Designing a Minibinder Against YbaZ

The target is YbaZ, a DNA base-flipping protein from Gammaproteobacteria. Its site for this binder spans helices and adjoining loops, and offers a mix of hydrophobic, polar and charged residues.

The target sequence is: MYLVLAQVPPGQVVSYGQLAELAGLGRAARWVGRTLSQLPVDTRLPWHRVLGAGGRISLPADSPGGREQRARLREEGVLLHNDRVDIRRHGWLTAK

The starting design, a 64-residue minibinder, is: SKKLEKLFKRFLKLFREALDGYAEGELTEKEFIKMIKFIIAIFKEELKRIIEEEKKKKKKKKQQ

The two are predicted to dock like this:
């Protein structure tokens, strides 16, 4: 069993729907999101690289998790505009 | 250890929530099984991390 989440490289992103589809969980994307929300603070898994549809960051900017996610993405060179990431530029498996 | 306890408690919650989703009809049986496999895979990665950290701490003590 190969954990797809662990394979998302720095500077690249996936959506919850894409991650769920790759893991065989198709329409259960929100259950994937619930699972990721329970990761330990010191996890090495790249939860911050998982976004909502269209590259939207769903965690509020004024929440601790939302601030952390945005900070990690910026450190990796991911460009954010209006709480969105350009999937064409930064999408794992969808970028050329 | 405290890290191990916290990890286990978090994952027990995830297993219970997935079971509840299945029992309430929100997840099909097929989806439930796949969700359990997904949670297990994540748990194994986090457990591996904790084991590796414990080994590093033991090596540092021996070198002192």
């Amino acid at each position: 069993m190969y954990l797809v989440l662990a394979q998302v490289p720095p500077g690249q992103v996936v959506s919850y729907g894409q991650l769920a589809e790759l893991a065989g969980l198709g329409r259960a994307a929100r259950w994937v999101g619930r699972t990721l929300s329970q990761l330990p603070v010191d996890t090495r898994l790249p939860w911050h690289r998982v976004l909502g549809a269209g590259g939207r960051i769903s965690l509020p900017a004024d929440s601790p998790g939302g601030r952390e996610q945005r900070a990690r993405l910026r450190e990796e060179g991911v460009l954010l505009h209006n709480d969105r990431v350009d999937i064409r530029r930064h999408g794992w498996l969808t970028a050329k | 250890s405290k890290k191990l306890e916290k990890l286990f408690k978090r994952f027990l919650k995830l297993f219970r929530e997935a079971l509840d989703g299945y029992a309430e009809g929100e997840l099909t049986e097929k989806e439930f099984i796949k969700m359990i496999k997904f949670i297990i895979a994540i748990f194994k990665e986090e457990l591996k991390r904790i084991i590796e950290e414990e080994k590093k701490k033991k090596k540092k003590k021996k070198q002192q």

The binder faces the site with two helices and the loop between them. All structures and binding changes here are computed predictions, not laboratory measurements. Each variant mutates the current lead, meaning the best binder so far, and is compared with it.

What happens with K34N, when Lys34 in the binder's second helix hydrogen-bonds to the backbone of target Gly24 and rests against Gly24 and Leu25? The variant ranks higher and becomes the current lead. Asn34 keeps the Gly24 interactions but leaves Leu25. Binder Glu31 trades its salt bridge with target Arg27 for contact with Leu25, which binder Phe38 stops touching. A compact polar side chain may suit this target loop better than a long, charged one.

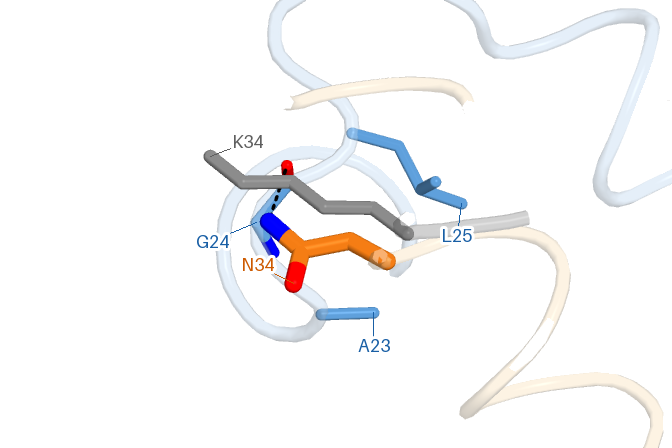
K34N beside target Ala23, Gly24 and Leu25, with the old side chain gray, the new one orange and target residues blue. Each close-up shows one of several predicted models, with close polar atoms joined by dashes; some don't hold up in repeat predictions, and the text doesn't count them.

Lys37, also in the binder's second helix, leans on target Met1, so what does K37V do? The ranking is essentially unchanged, and the lead stays. Val37 also touches Met1, suggesting that this contact does not need lysine's charge.

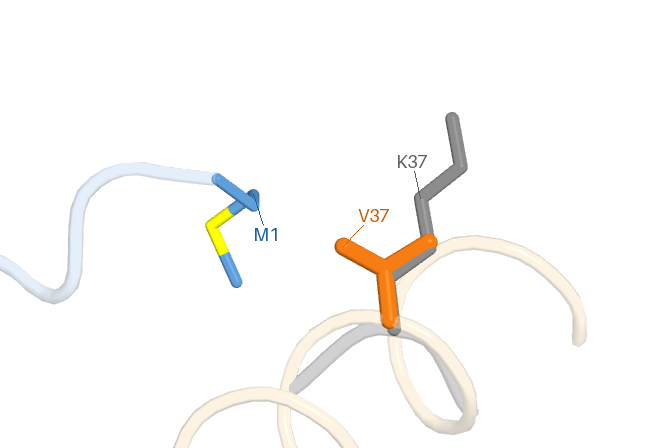
K37V beside target Met1.

How does F38Q fare, given that binder Phe38, on the same helix, lies against target Leu3, Val32 and Thr35? It ranks far lower and is dropped. The binder cannot be placed reliably, so there are no new contacts to interpret. A polar amide is probably a poor substitute for a phenyl ring on this largely hydrophobic patch.

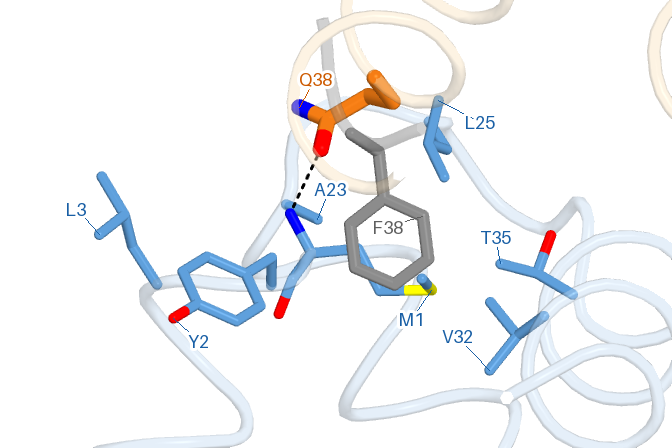
F38Q with target Leu3, Val32, Thr35 and their neighbors.

In the binder's loop, what comes of E26W, where Glu26 forms a salt bridge with target Arg30 and touches Trp31? This mutation is expected to reduce affinity greatly and is not kept. No dependable bound arrangement emerges. Tryptophan cannot supply the salt bridge and may be too bulky here, but these explanations cannot be separated.

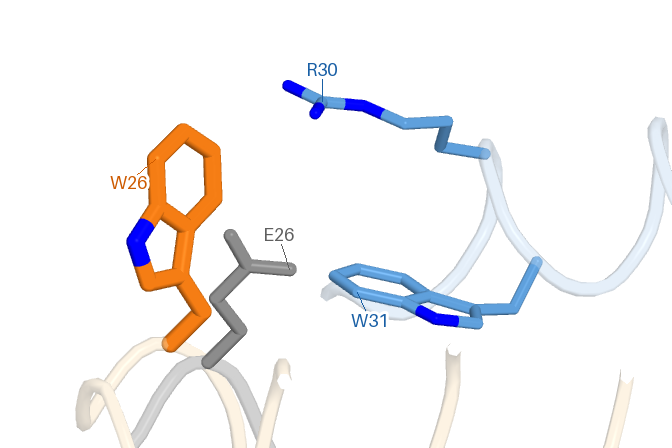
E26W beside target Arg30 and Trp31.

Does M35L matter, when Met35 in the binder's second helix sits against target Leu25 and Trp31? The variant ranks far higher and takes over as the current lead. Leu35 has the same partners, while target Arg34 gains a salt bridge with binder Glu17 and comes near the like-charged binder Lys13. These contacts alone do not explain so large a gain. Branched, less flexible leucine may fit the hydrophobic surface more snugly.

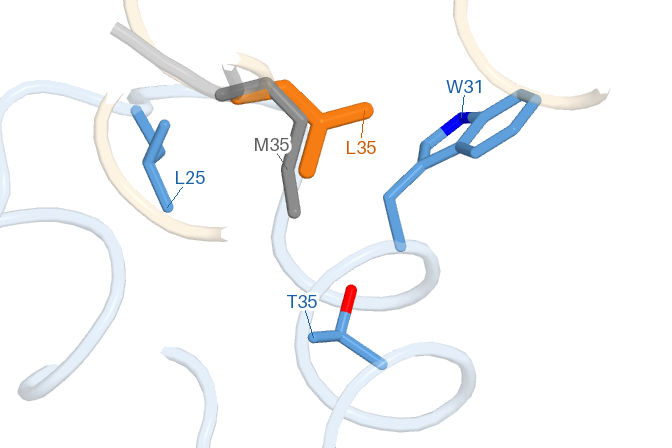
M35L among target Leu25, Trp31 and Thr35.

What about F11Q, where Phe11 in the binder's first helix only grazes target Gln38? It ranks lower, so phenylalanine stays. Gln11 makes no lasting target contact. Binder Lys13 and Glu17 switch from target Arg34 to Gln38, and binder Leu14 also loses Arg34. The ring may help hold the binder's own helices in position.

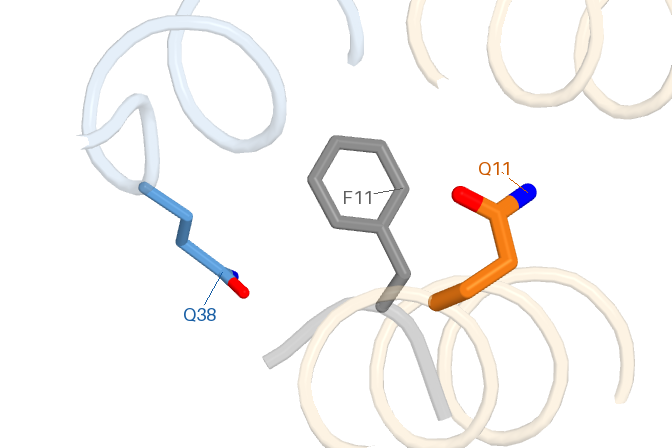
F11Q beside target Gln38.

Binder Arg49, in the second helix, touches target Asp42 and Arg44 and forms a salt bridge with the former, so what follows from R49Q? Predicted affinity holds about level, and the lead is unchanged. Gln49 hydrogen-bonds to the backbones of target Asp42 and Arg44 and lies against Thr43 and Arg44. These interactions plausibly compensate for the lost charge pair.

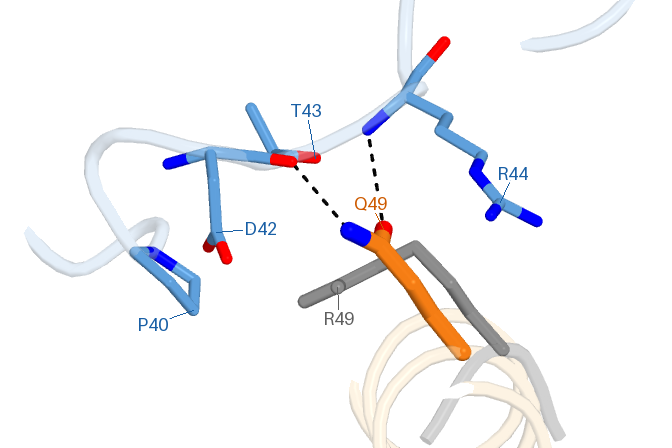
R49Q near target Pro40, Asp42, Thr43 and Arg44.

How does R10N compare, when Arg10 in the binder's first helix rests on target Gln38 and hydrogen-bonds to the Leu39 backbone? It is expected to reduce affinity and is set aside. Asn10 bonds to the backbone of target Gln38 instead. It is probably too short to reach Leu39 while also covering Gln38.

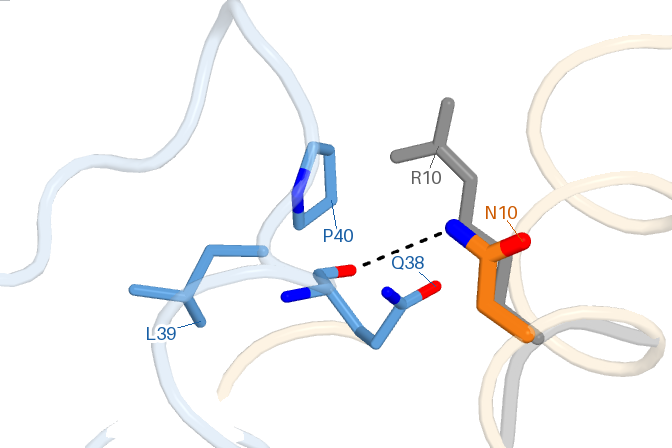
R10N near target Gln38, Leu39 and Pro40.

What does F38H do to the binder ring that meets target Leu3, Val32 and Thr35? The variant ranks far below the current lead. His38 turns to target Met1 and Ala23, touching them and bonding to their backbones. Binder Ile42 and Glu45 pick up target Tyr2, and contacts with target Arg34 disappear. The more polar ring appears to favor backbone partners over the hydrophobic patch.

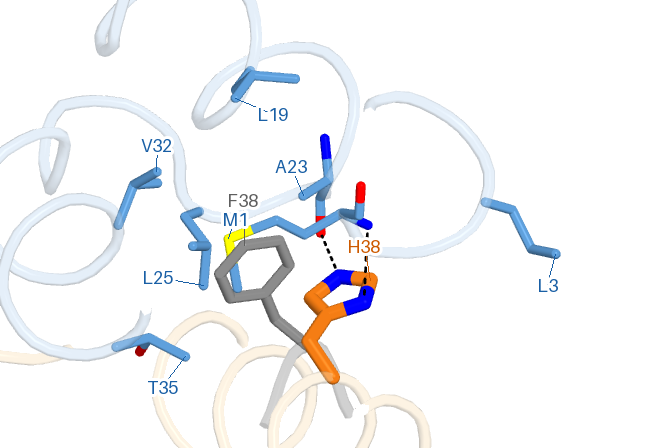
F38H with target residues including Met1, Leu3, Ala23 and Val32.

And if F38T puts a small, branched side chain in place of that same phenylalanine? A large reduction in affinity is predicted, and Phe38 remains. Binder Thr38 touches only target Met1, and the contacts with target Arg34 are again lost. Threonine likely lacks the nonpolar bulk to span the patch.

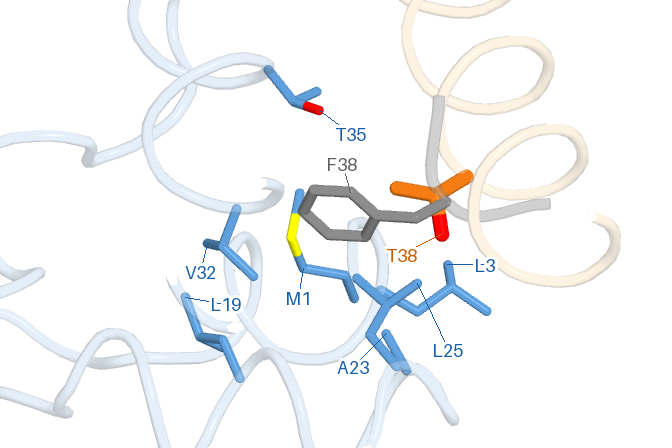
F38T with target residues including Met1, Leu3, Val32 and Thr35.

Leu27 in the binder's loop nestles against target Trp31, so does L27I change anything? The two designs rank about equally, and leucine is retained. Ile27 keeps the Trp31 contact, which seems to tolerate either branching pattern.

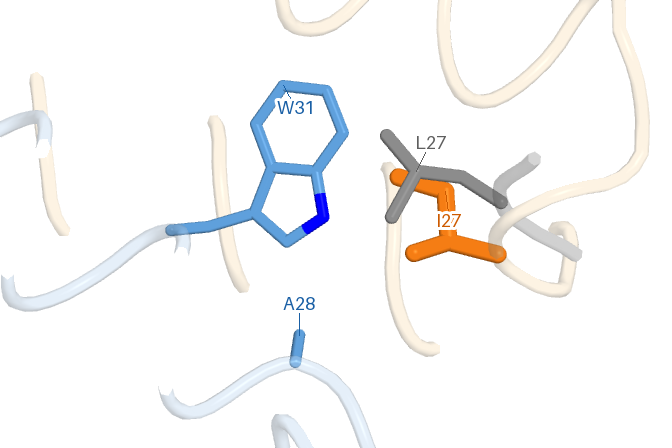
L27I beside target Ala28 and Trp31.

What is the effect of I39Y, where Ile39 in the binder's second helix just brushes target Thr35? It ranks much lower and is discarded. Tyr39 makes fuller contact with Thr35, while binder Glu46 loses target Leu39. The large ring may crowd its surroundings and disturb how the helix sits, so an added contact need not be a gain.

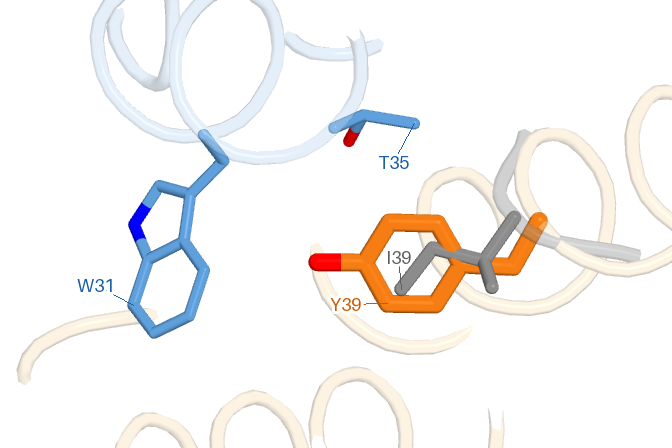
I39Y beside target Trp31 and Thr35.

How does the lead respond to N34F, given that binder Asn34 touches target Gly24 and bonds to its backbone? The mutation is expected to reduce affinity sharply, so asparagine stays. The modelled complex is too uncertain to show new contacts. Unlike lysine and asparagine, phenylalanine has no side-chain hydrogen-bond donor, which may matter along with its bulk.

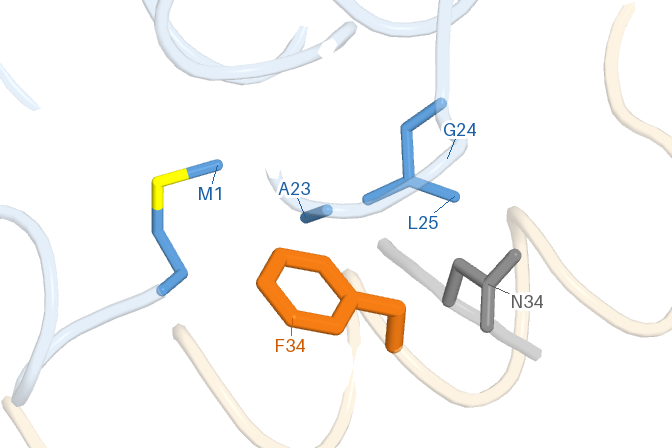
N34F near target Met1, Ala23, Gly24 and Leu25.

What happens when E17Q neutralizes Glu17, the first-helix binder residue paired with target Arg34? The ranking hardly moves, and the lead stands. Gln17 only skims target Trp31 and Arg34. Binder Lys13 and Leu14 lose Arg34, while binder Phe38 gains target Ala23. The salt bridge apparently contributes little overall, perhaps because nearby repulsion offsets it.

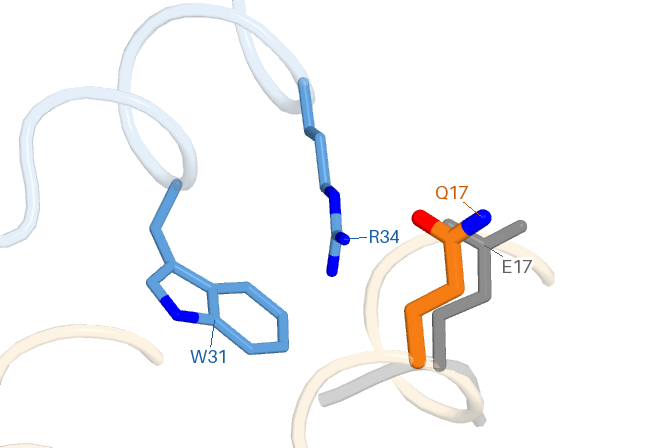
E17Q beside target Trp31 and Arg34.

Binder Glu53, in the second helix, lies near the like-charged target Asp42 and forms a salt bridge with Arg44, so which way does E53A go? It ranks lower and is not adopted. Ala53 has no stable target partner. Binder Arg49 stops resting against target Asp42 and sits close to the positive Arg44. Glutamate probably helps balance this cluster of charges.

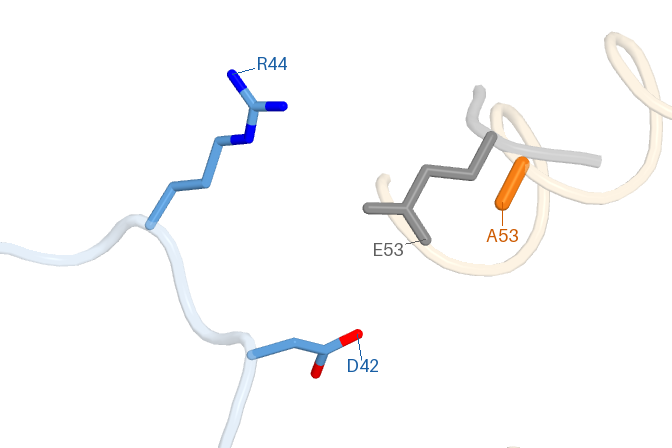
E53A beside target Asp42 and Arg44.

What comes of L14I, when Leu14 in the binder's first helix contacts target Arg34, Thr35 and Gln38? Reduced affinity is expected, and leucine stays. Ile14 keeps Thr35 and Gln38, but target Arg34 parts from it and from binder Lys13 and Glu17. Since E17Q tolerates similar losses, the cause may instead be isoleucine's branching near the backbone, which alters its fit and suits a helix less well.

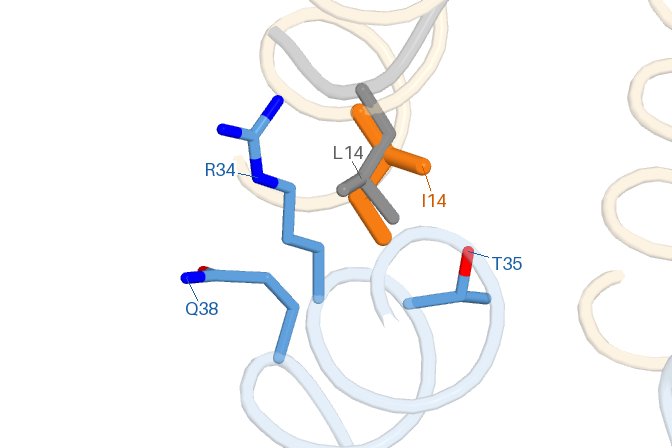
L14I near target Arg34, Thr35 and Gln38.

Glu31 in the binder's second helix now makes only glancing contact with target Leu25, so what does E31Q bring? The variant is expected to enhance affinity and becomes the current lead. Gln31 settles against Leu25 and hydrogen-bonds to its backbone. An amide can donate a hydrogen bond where a charged carboxylate cannot, which likely explains the gain.

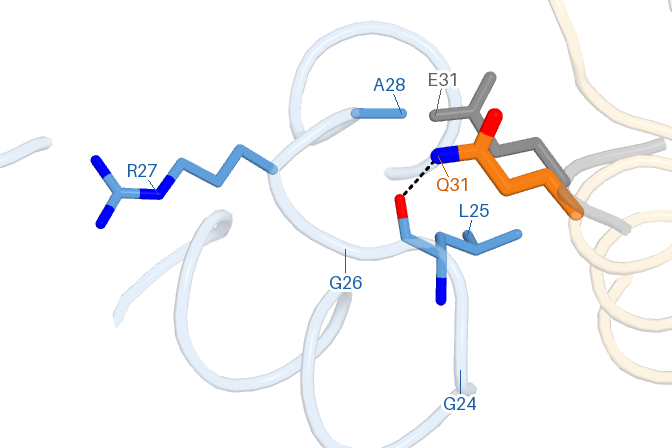
E31Q beside the target stretch from Gly24 to Ala28.

How does L14Q fare, placing an amide where binder Leu14 meets target Arg34, Thr35 and Gln38? It ranks lower and is left out. Gln14 hydrogen-bonds to Gln38 and the Thr35 backbone, but stays packed only against Gln38. Among other shifts, binder Arg10 loses its bond to target Leu39, and binder Leu7 leaves target Pro40. The new hydrogen bonds apparently cannot replace leucine's nonpolar fit.

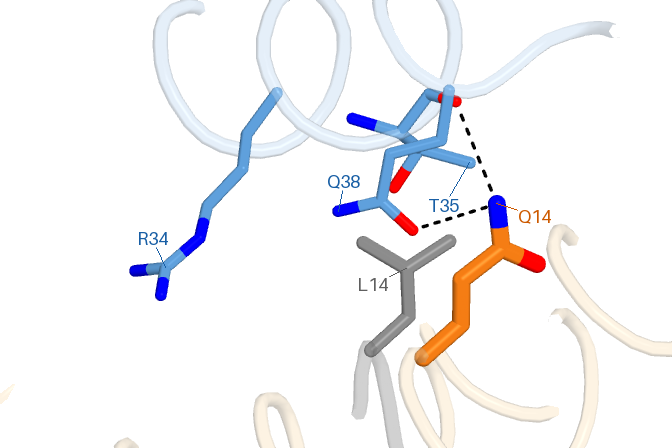
L14Q near target Arg34, Thr35 and Gln38.

The best design overall carries E31Q+K34N+M35L. It ranks far higher than the starting design, and its interface is predicted with confidence.

Its sequence is: SKKLEKLFKRFLKLFREALDGYAEGELTEKQFINLIKFIIAIFKEELKRIIEEEKKKKKKKKQQ

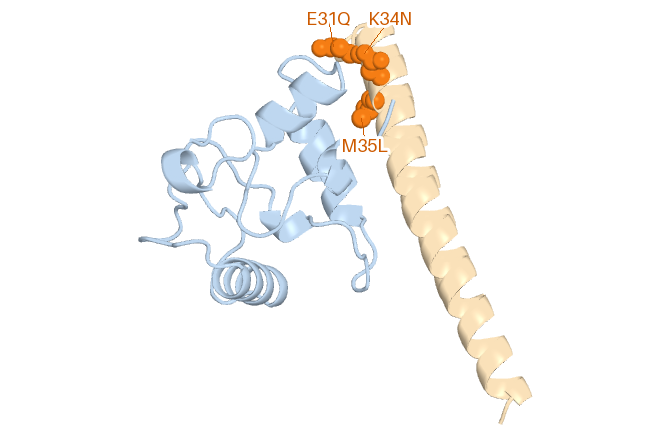
The whole final complex, with the target pale blue, the binder pale orange and the side chains changed by E31Q+K34N+M35L as orange spheres.

Against YbaZ, the predictions favor a closely fitted hydrophobic center. Binder Phe38 covers target Leu3, Ala23, Val32 and Thr35, binder Leu35 meets target Leu25 and Trp31, and binder Leu14 lies along target Arg34, Thr35 and Gln38. Shape appears to count as well as hydrophobicity, since leucine outranks methionine at position 35 and isoleucine at 14.

Around that center, the predictions favor polar side chains that reach the target's backbone: binder Gln31 to Leu25, Asn34 to Gly24 and the long Arg10 to Leu39. They also favor keeping binder Glu26 and Glu53 opposite target Arg30 and Arg44, and retaining binder Phe11 and Ile39 despite their scant target contact. Binder positions 17, 27, 37 and 49 each tolerate the one substitution tried. The changes to avoid, by these predictions, are smaller or polar residues at 38, glutamine at 11 or 14, shortening at 10 or 53, and bulky aromatic rings at 26, 34 or 39.